# A nanobody interface with thioredoxin

Target, thioredoxin: MSDKIKHVTDASFEADVLQAQGPVLVDYWAEWCGPCKMIAPVLDDIAATYEGKLTVAKLNIDENQETPAKHGVRGIPTLMLFKNGNVEATKVGALSKSQLAAFLDAHL

Starting nanobody (each chain is numbered sequentially): QVQLVESGGGLVQAGDSLRLSCAASGRTELVITYGWFRQAPGKERERVASIEVADSRTDYADSVKGRFTISRDNAKRTLYLQMNTLKPEDTAVYYCAALDVNSRLYWGQGTQVTVSS

Backbone model:
Amino acid sequence: MSDKIKHVTDASFEADVLQAQGPVLVDYWAEWCGPCKMIAPVLDDIAATYEGKLTVAKLNIDENQETPAKHGVRGIPTLMLFKNGNVEATKVGALSKSQLAAFLDAHL
Amino acid sequence: QVQLVESGGGLVQAGDSLRLSCAASGRTELVITYGWFRQAPGKERERVASIEVADSRTDYADSVKGRFTISRDNAKRTLYLQMNTLKPEDTAVYYCAALDVNSRLYWGQGTQVTVSS
Repeated sequence: MSDKIKHVTDASFEADVLQAQGPVLVDYWAEWCGPCKMIAPVLDDIAATYEGKLTVAKLNIDENQETPAKHGVRGIPTLMLFKNGNVEATKVGALSKSQLAAFLDAHL
Repeated sequence: QVQLVESGGGLVQAGDSLRLSCAASGRTELVITYGWFRQAPGKERERVASIEVADSRTDYADSVKGRFTISRDNAKRTLYLQMNTLKPEDTAVYYCAALDVNSRLYWGQGTQVTVSS
């Protein structure tokens, strides 16, 4: 339900994430992953709160298998922050809004 | 750590039934969701079915609804996929998967299912 979330694919990842003009938080998720669905509203809130400071993106790992493999994603949800095309920080597991905000504030 | 071992694959005719099994071992008490996936040559892996441990809620890909059934036997620590009315397009390597409470994914080695017309 969020028009603030960018949906990225293996094909678009270079342009949308690695070559983005600002920081990008990528959520690696899957439909069968309950914890992934539980954090979806948290990501909607974060996208709104950090508008202008951060792009929030989602990559479905069932439909896009190359990018998770290249970045060593072994669990879901995984939240990976990219800055200037480089992995700045990674968090595995569901987070509360305050936990995710603290994570972002430490690295933005 | 969770180990998953699939069995029950083979060569069958279109219209036949086949039951796949997945034996789970290790820290299986930590698993929150099991799933069956498949990958045909040259195609991406796709989810076939999943089952939640807590409430046994199931979900299926549209392509298999009404034909395939996922189930579990907790006492035997075994996951099943009953595949009825098999079609040539069901030909794939089938994988068992688990997601644990620590967000870790585990995969089996796969079992080949081949459906001839």

All structures and outcomes here are computed by a model, and none has been confirmed by experiment.

## CDR3 and the target's W32

The first mutant is A97Q, in the binder's CDR3, where alanine only grazes the target's W32. It ranks about level with the starting design, which remains the parent sequence. Glutamine reaches far enough to pack against the tryptophan, but the binder's T33 loses its own contact there, so the two changes may cancel.

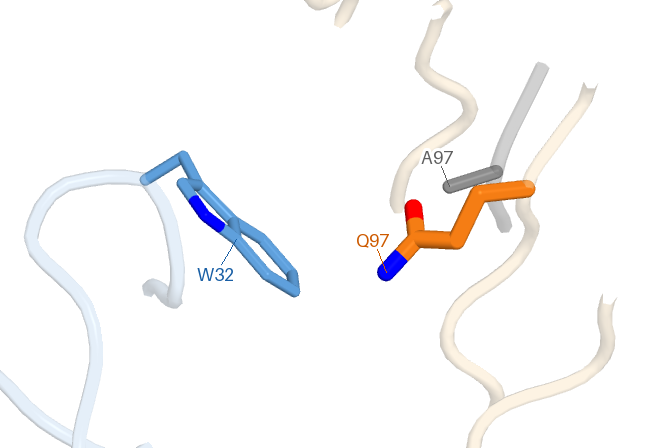
A97Q beside the target's W32, with the old side chain in gray, the new one in orange and target residues in blue. Each close-up shows one of several predicted models, with close polar atoms joined by dashes; some don't hold up in repeat predictions, and the text doesn't count them.

L105I changes a CDR3 leucine that packs against the target's W32, G75 and I76 and makes a backbone hydrogen bond with its R74. This mutant ranks higher and becomes the parent sequence. Isoleucine keeps the hydrogen bond and the packing on W32 and I76, though not on G75, and the binder's A97 now rests against W32. Side chains branched at the beta carbon prefer an extended backbone, so isoleucine may steady the strand-like pairing with R74.

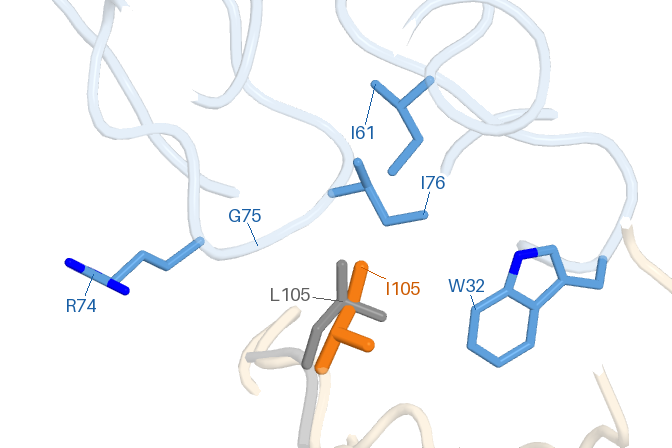
L105I among the target's W32, I61, R74, G75 and I76.

S50L/A98F/I105M alters two residues that lightly brush the target's W32, S50 in CDR2 and A98 in CDR3, along with the isoleucine lying on W32 and I76. The calculation strongly disfavors the combination, and it is dropped. L50 packs on W32, M105 spreads onto the target's I61, R74 and G75, and F98 finds no steady partner. Meanwhile the pose shifts, pulling the binder's I32 off the target's P35 and its T33 off W32. The added bulk may displace the nanobody, although no single swap can be blamed.

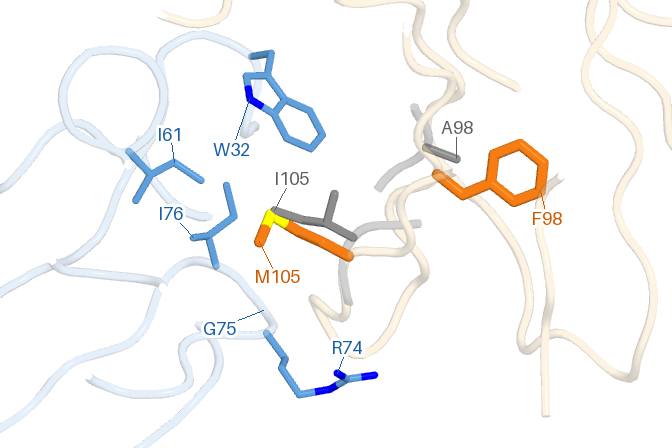
I105M and A98F, drawn with the target's W32, I61, R74, G75 and I76.

L99R replaces the CDR3 leucine that sits against the target's W32 and C33. By the model, this mutant is far less likely to bind, so leucine stays. No reliable arrangement of the complex emerges. Tryptophan and cysteine offer a largely nonpolar surface, which would probably give a buried arginine little compensation for the water it sheds.

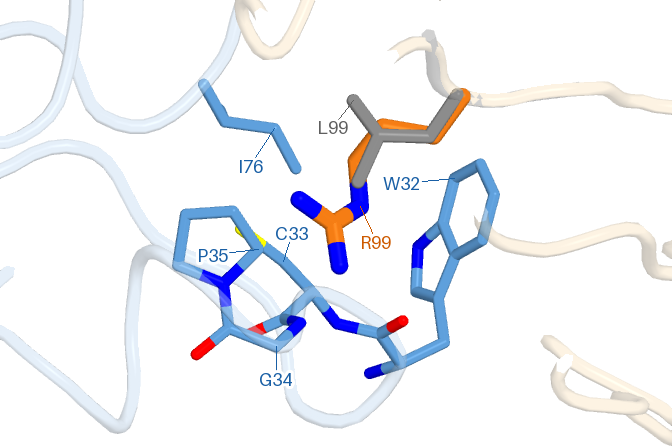
L99R laid onto the parent's pose, near the target's W32, C33, G34, P35 and I76.

## Backbone contacts at I76 and the neighboring loops

The binder's S103, in CDR3, engages the backbone of the target's I76 through both its main chain and its hydroxyl. Swapping it for glycine, S103G, is computed to be unfavorable, and serine is retained. The main-chain hydrogen bond survives, but the side-chain bond is gone. That loss, perhaps together with a floppier loop, is the likely cost.

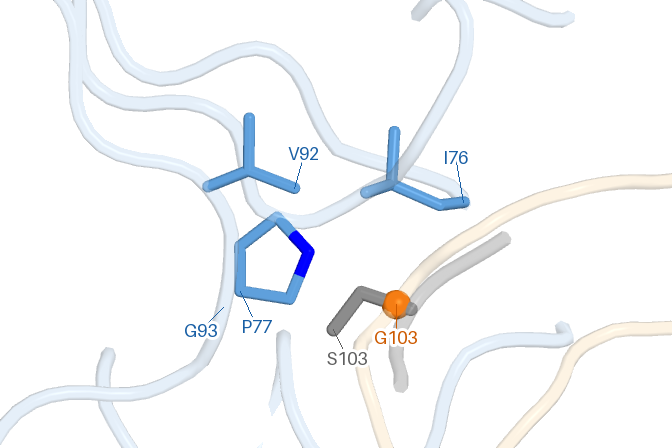
S103G next to the target's I76, P77, V92 and G93.

V101S concerns a CDR3 valine with no lasting contact with the target. The calculation favors the mutant, which takes over as the parent sequence. Serine has no steady partner either, so contacts do not explain the gain. A small polar residue may simply suit an exposed loop position.

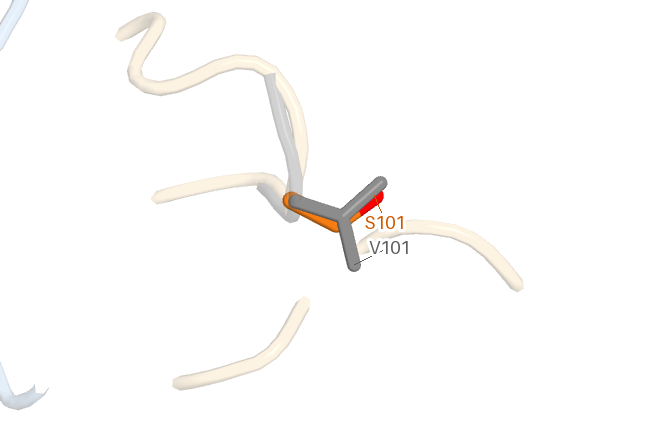
V101S, with no target residue close enough to be drawn.

In CDR1, T33I replaces a threonine that packs on the target's W32. The mutant ranks lower and is set aside. Isoleucine still touches W32, but in the binder's framework R45 loses its backbone hydrogen bond to the target's Q65, and E44 moves away from the target's like-charged D10. The larger side chain may tilt the nanobody enough to loosen this distant edge.

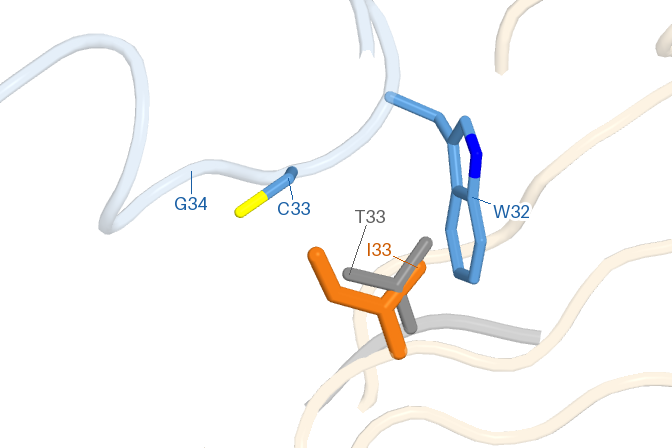
T33I with the target's W32, C33 and G34.

R57S/S101I/I105L combines swaps at a CDR2 arginine near the target's positively charged K37, at the serine with no steady partner, and at the isoleucine on the target's W32 and I76. The model finds it less likely to bind, and the parent sequence stands. Neither S57 nor I101 holds a contact, while L105 keeps the packing and the backbone bond to the target's R74. Like-charge pairings disappear at R57 and at the binder's E44, yet any relief is evidently outweighed. This mutant alone cannot show by what.

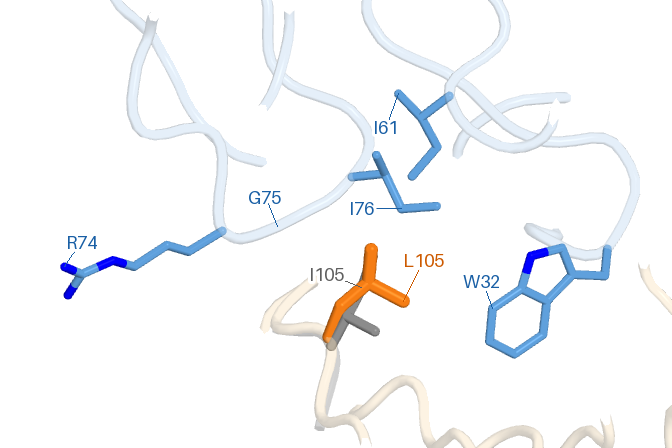
The I105L swap of this mutant, amid the target's W32, I61, R74, G75 and I76.

I105L by itself returns leucine to the position that packs on the target's W32 and I76 and pairs with its R74. It ranks lower, so isoleucine is kept. Both isomers have the same partners here, which suggests that shape or backbone preference separates them. This swap could account for some or all of the preceding mutant's decline.

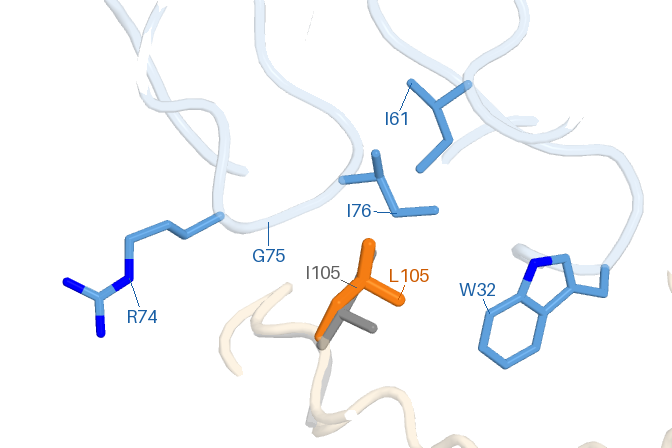
I105L alone, shown against the target's W32, I61, R74, G75 and I76.

A98P puts proline in place of a CDR3 alanine that scarcely reaches the target's W32. The swap is computed to be highly unfavorable and goes no further. The model cannot place the binder with confidence. Proline lacks an amide hydrogen and restricts the backbone, so it probably distorts the base of CDR3, right beside the binder's L99.

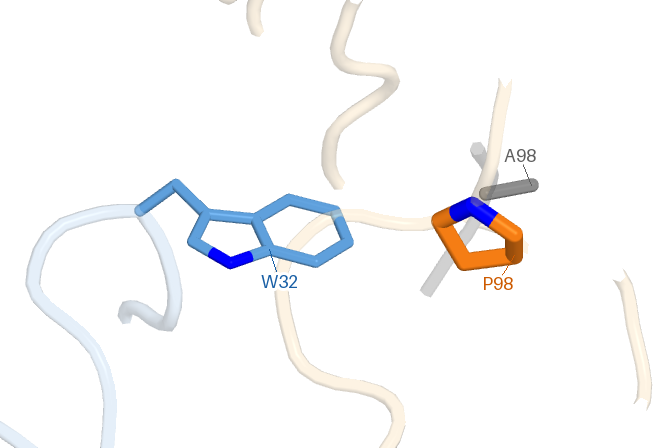
A98P overlaid on the parent's pose, with the target's W32.

S103N revisits the serine that hydrogen-bonds to the backbone of the target's I76. The calculation disfavors asparagine, leaving the parent sequence unchanged. N103 preserves both the main-chain and side-chain bonds and even adds packing against the target's I76 and G93, so the contacts offer no clear explanation. Taken with glycine, the result suggests a site that wants a hydrogen-bonding side chain as compact as serine.

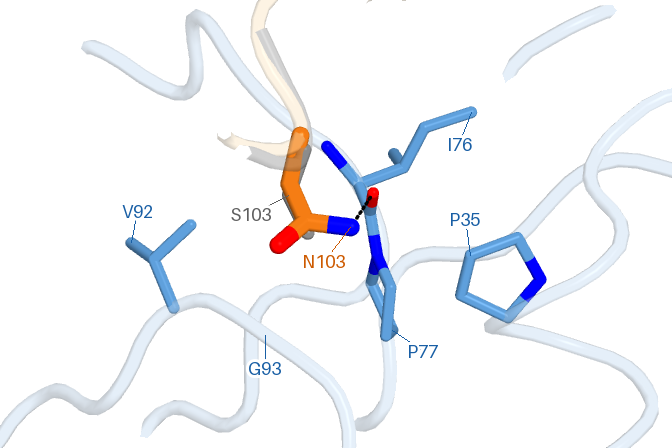
S103N among the target's P35, I76, P77, V92 and G93.

S103D/R104S/I105L rewrites a stretch of CDR3: the serine bonded to the target's I76, an arginine close to the target's like-charged R74, and the isoleucine on W32 and I76. It ranks far lower and is discarded. No dependable pose remains to inspect. Aspartate cannot normally donate a hydrogen bond as serine can, and leucine is already disfavored at 105, but the individual contributions, including that of R104S, are unresolved.

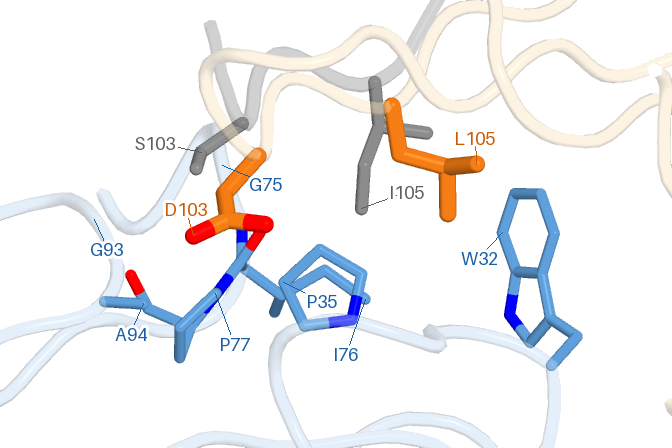
I105L and S103D laid onto the parent's pose, near the target's W32, P35, G75, I76, P77, G93 and A94.

## CDR2 and CDR3 around W32

A97Q now appears in a parent sequence carrying L105I and V101S, where the alanine makes only slight contact with the target's W32. The ranking hardly moves, and the swap is not adopted. As before, glutamine packs on W32 while the binder's T33 lets go, apparently trading one contact for another.

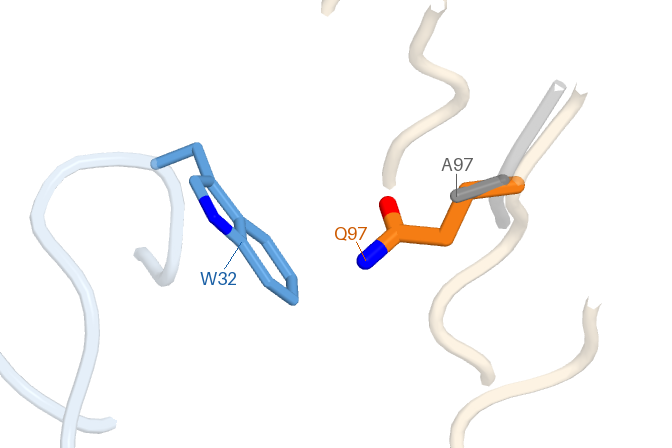
A97Q in this parent sequence, beside the target's W32.

S50N lengthens the CDR2 serine at the fringe of the target's W32. The calculation has no real preference, so the parent sequence stays as it is. Asparagine does pack against the ring, but perhaps the contact only just repays the partial burial of a polar amide.

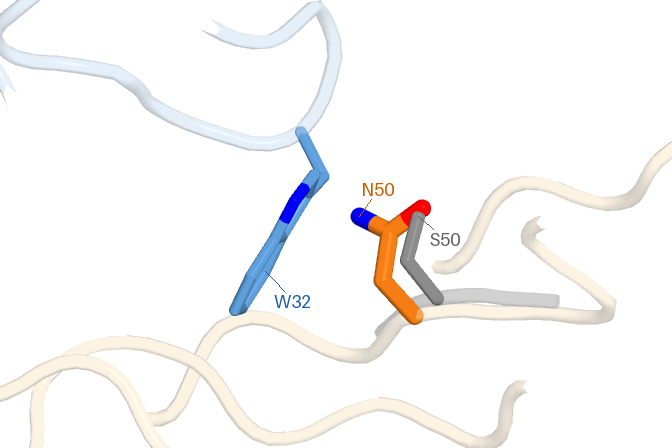
S50N next to the target's W32.

S50N/S56G/A97Q joins those two swaps, both at residues that skim the target's W32, with one at a CDR2 serine that has no steady target contact. This mutant ranks higher, and all three swaps enter the parent sequence. N50 and Q97 both pack on W32, the binder's T33 releases it, and the binder's E44 gains packing against the target's Q65. G56 remains out of contact. Since S50N and A97Q each change little alone, the gain may come from their pairing, from glycine easing the CDR2 turn, or from both. S56G is never tested separately.

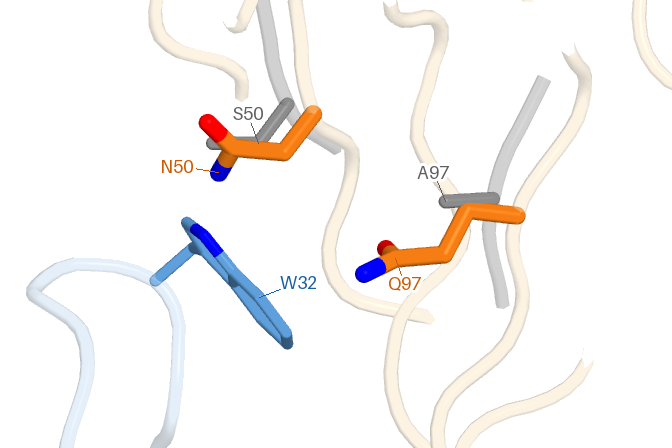
A97Q and S50N with the target's W32.

L99R is applied to this new parent sequence, again removing the leucine on the target's W32 and C33. The mutant is strongly disfavored by the calculation and is not carried forward. Once more the complex has no trustworthy pose. The same result in two backgrounds supports the inference that this patch needs a nonpolar partner.

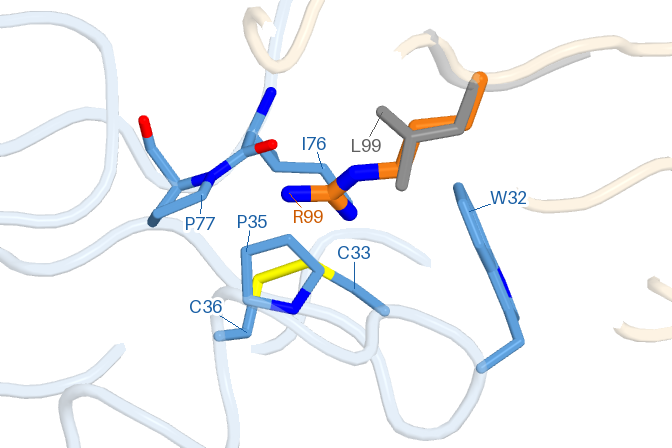
L99R superimposed on the parent's pose, near the target's W32, C33, P35, C36, I76 and P77.

N50K exchanges the CDR2 asparagine packed on the target's W32 for lysine. By the model it is much less likely to bind, and asparagine remains. The prediction settles on no convincing pose. Lysine can interact well with an aromatic ring, but a site that accepts serine and asparagine may be too confined for a long, charged side chain.

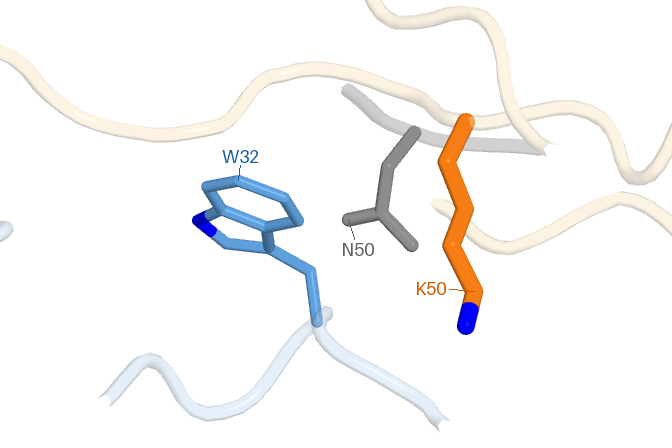
N50K placed beside the target's W32.

## The interface as a whole

The best design carries S50N/S56G/A97Q/V101S/L105I. It ranks far higher than the starting nanobody, and its interface is predicted with confidence.

Its sequence: QVQLVESGGGLVQAGDSLRLSCAASGRTELVITYGWFRQAPGKERERVANIEVADGRTDYADSVKGRFTISRDNAKRTLYLQMNTLKPEDTAVYYCQALDSNSRIYWGQGTQVTVSS

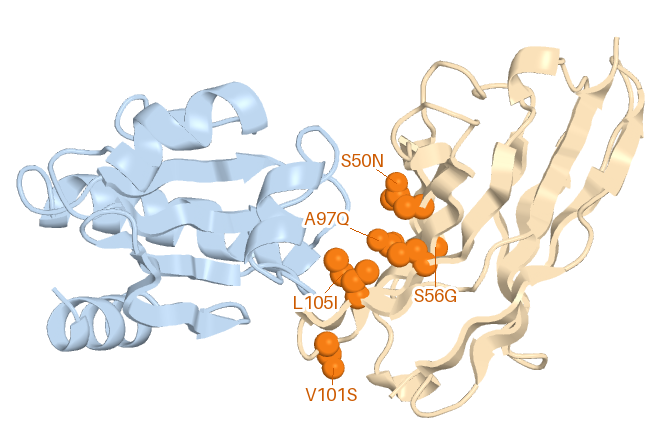
The whole final complex, with the target in pale blue, the binder in pale orange and the side chains that differ from the start as orange spheres.

The predictions favor a binder that surrounds the target's W32, here with framework residues F37 and R47 and loop residues N50, Q97, L99 and I105. Position 99 appears to need a nonpolar side chain against W32 and C33. Neutral amides fit at 50 and 97, although their computed benefit appears only in combination and alongside G56.

The other anchor is the backbone of the target's R74 to I76 loop. Here the model prefers isoleucine to leucine at binder position 105, and serine to glycine or asparagine at 103. At the edges, the binder's I32 covers the target's P35 and its R45 hydrogen-bonds to Q65. Away from the contact surface, serine is preferred to valine at 101.

The calculation argues against long positive side chains at 50 and 99, proline at 98, isoleucine at 33, and several bulky swaps made together around W32. Like charges persist between the binder's E44 and the target's D10, and between its R104 and the target's R74, but no mutant isolates their effect. Extra contacts alone do not reliably improve the predicted binding: this target appears to reward side chains that fit while leaving the backbone hydrogen bonds and the overall pose intact.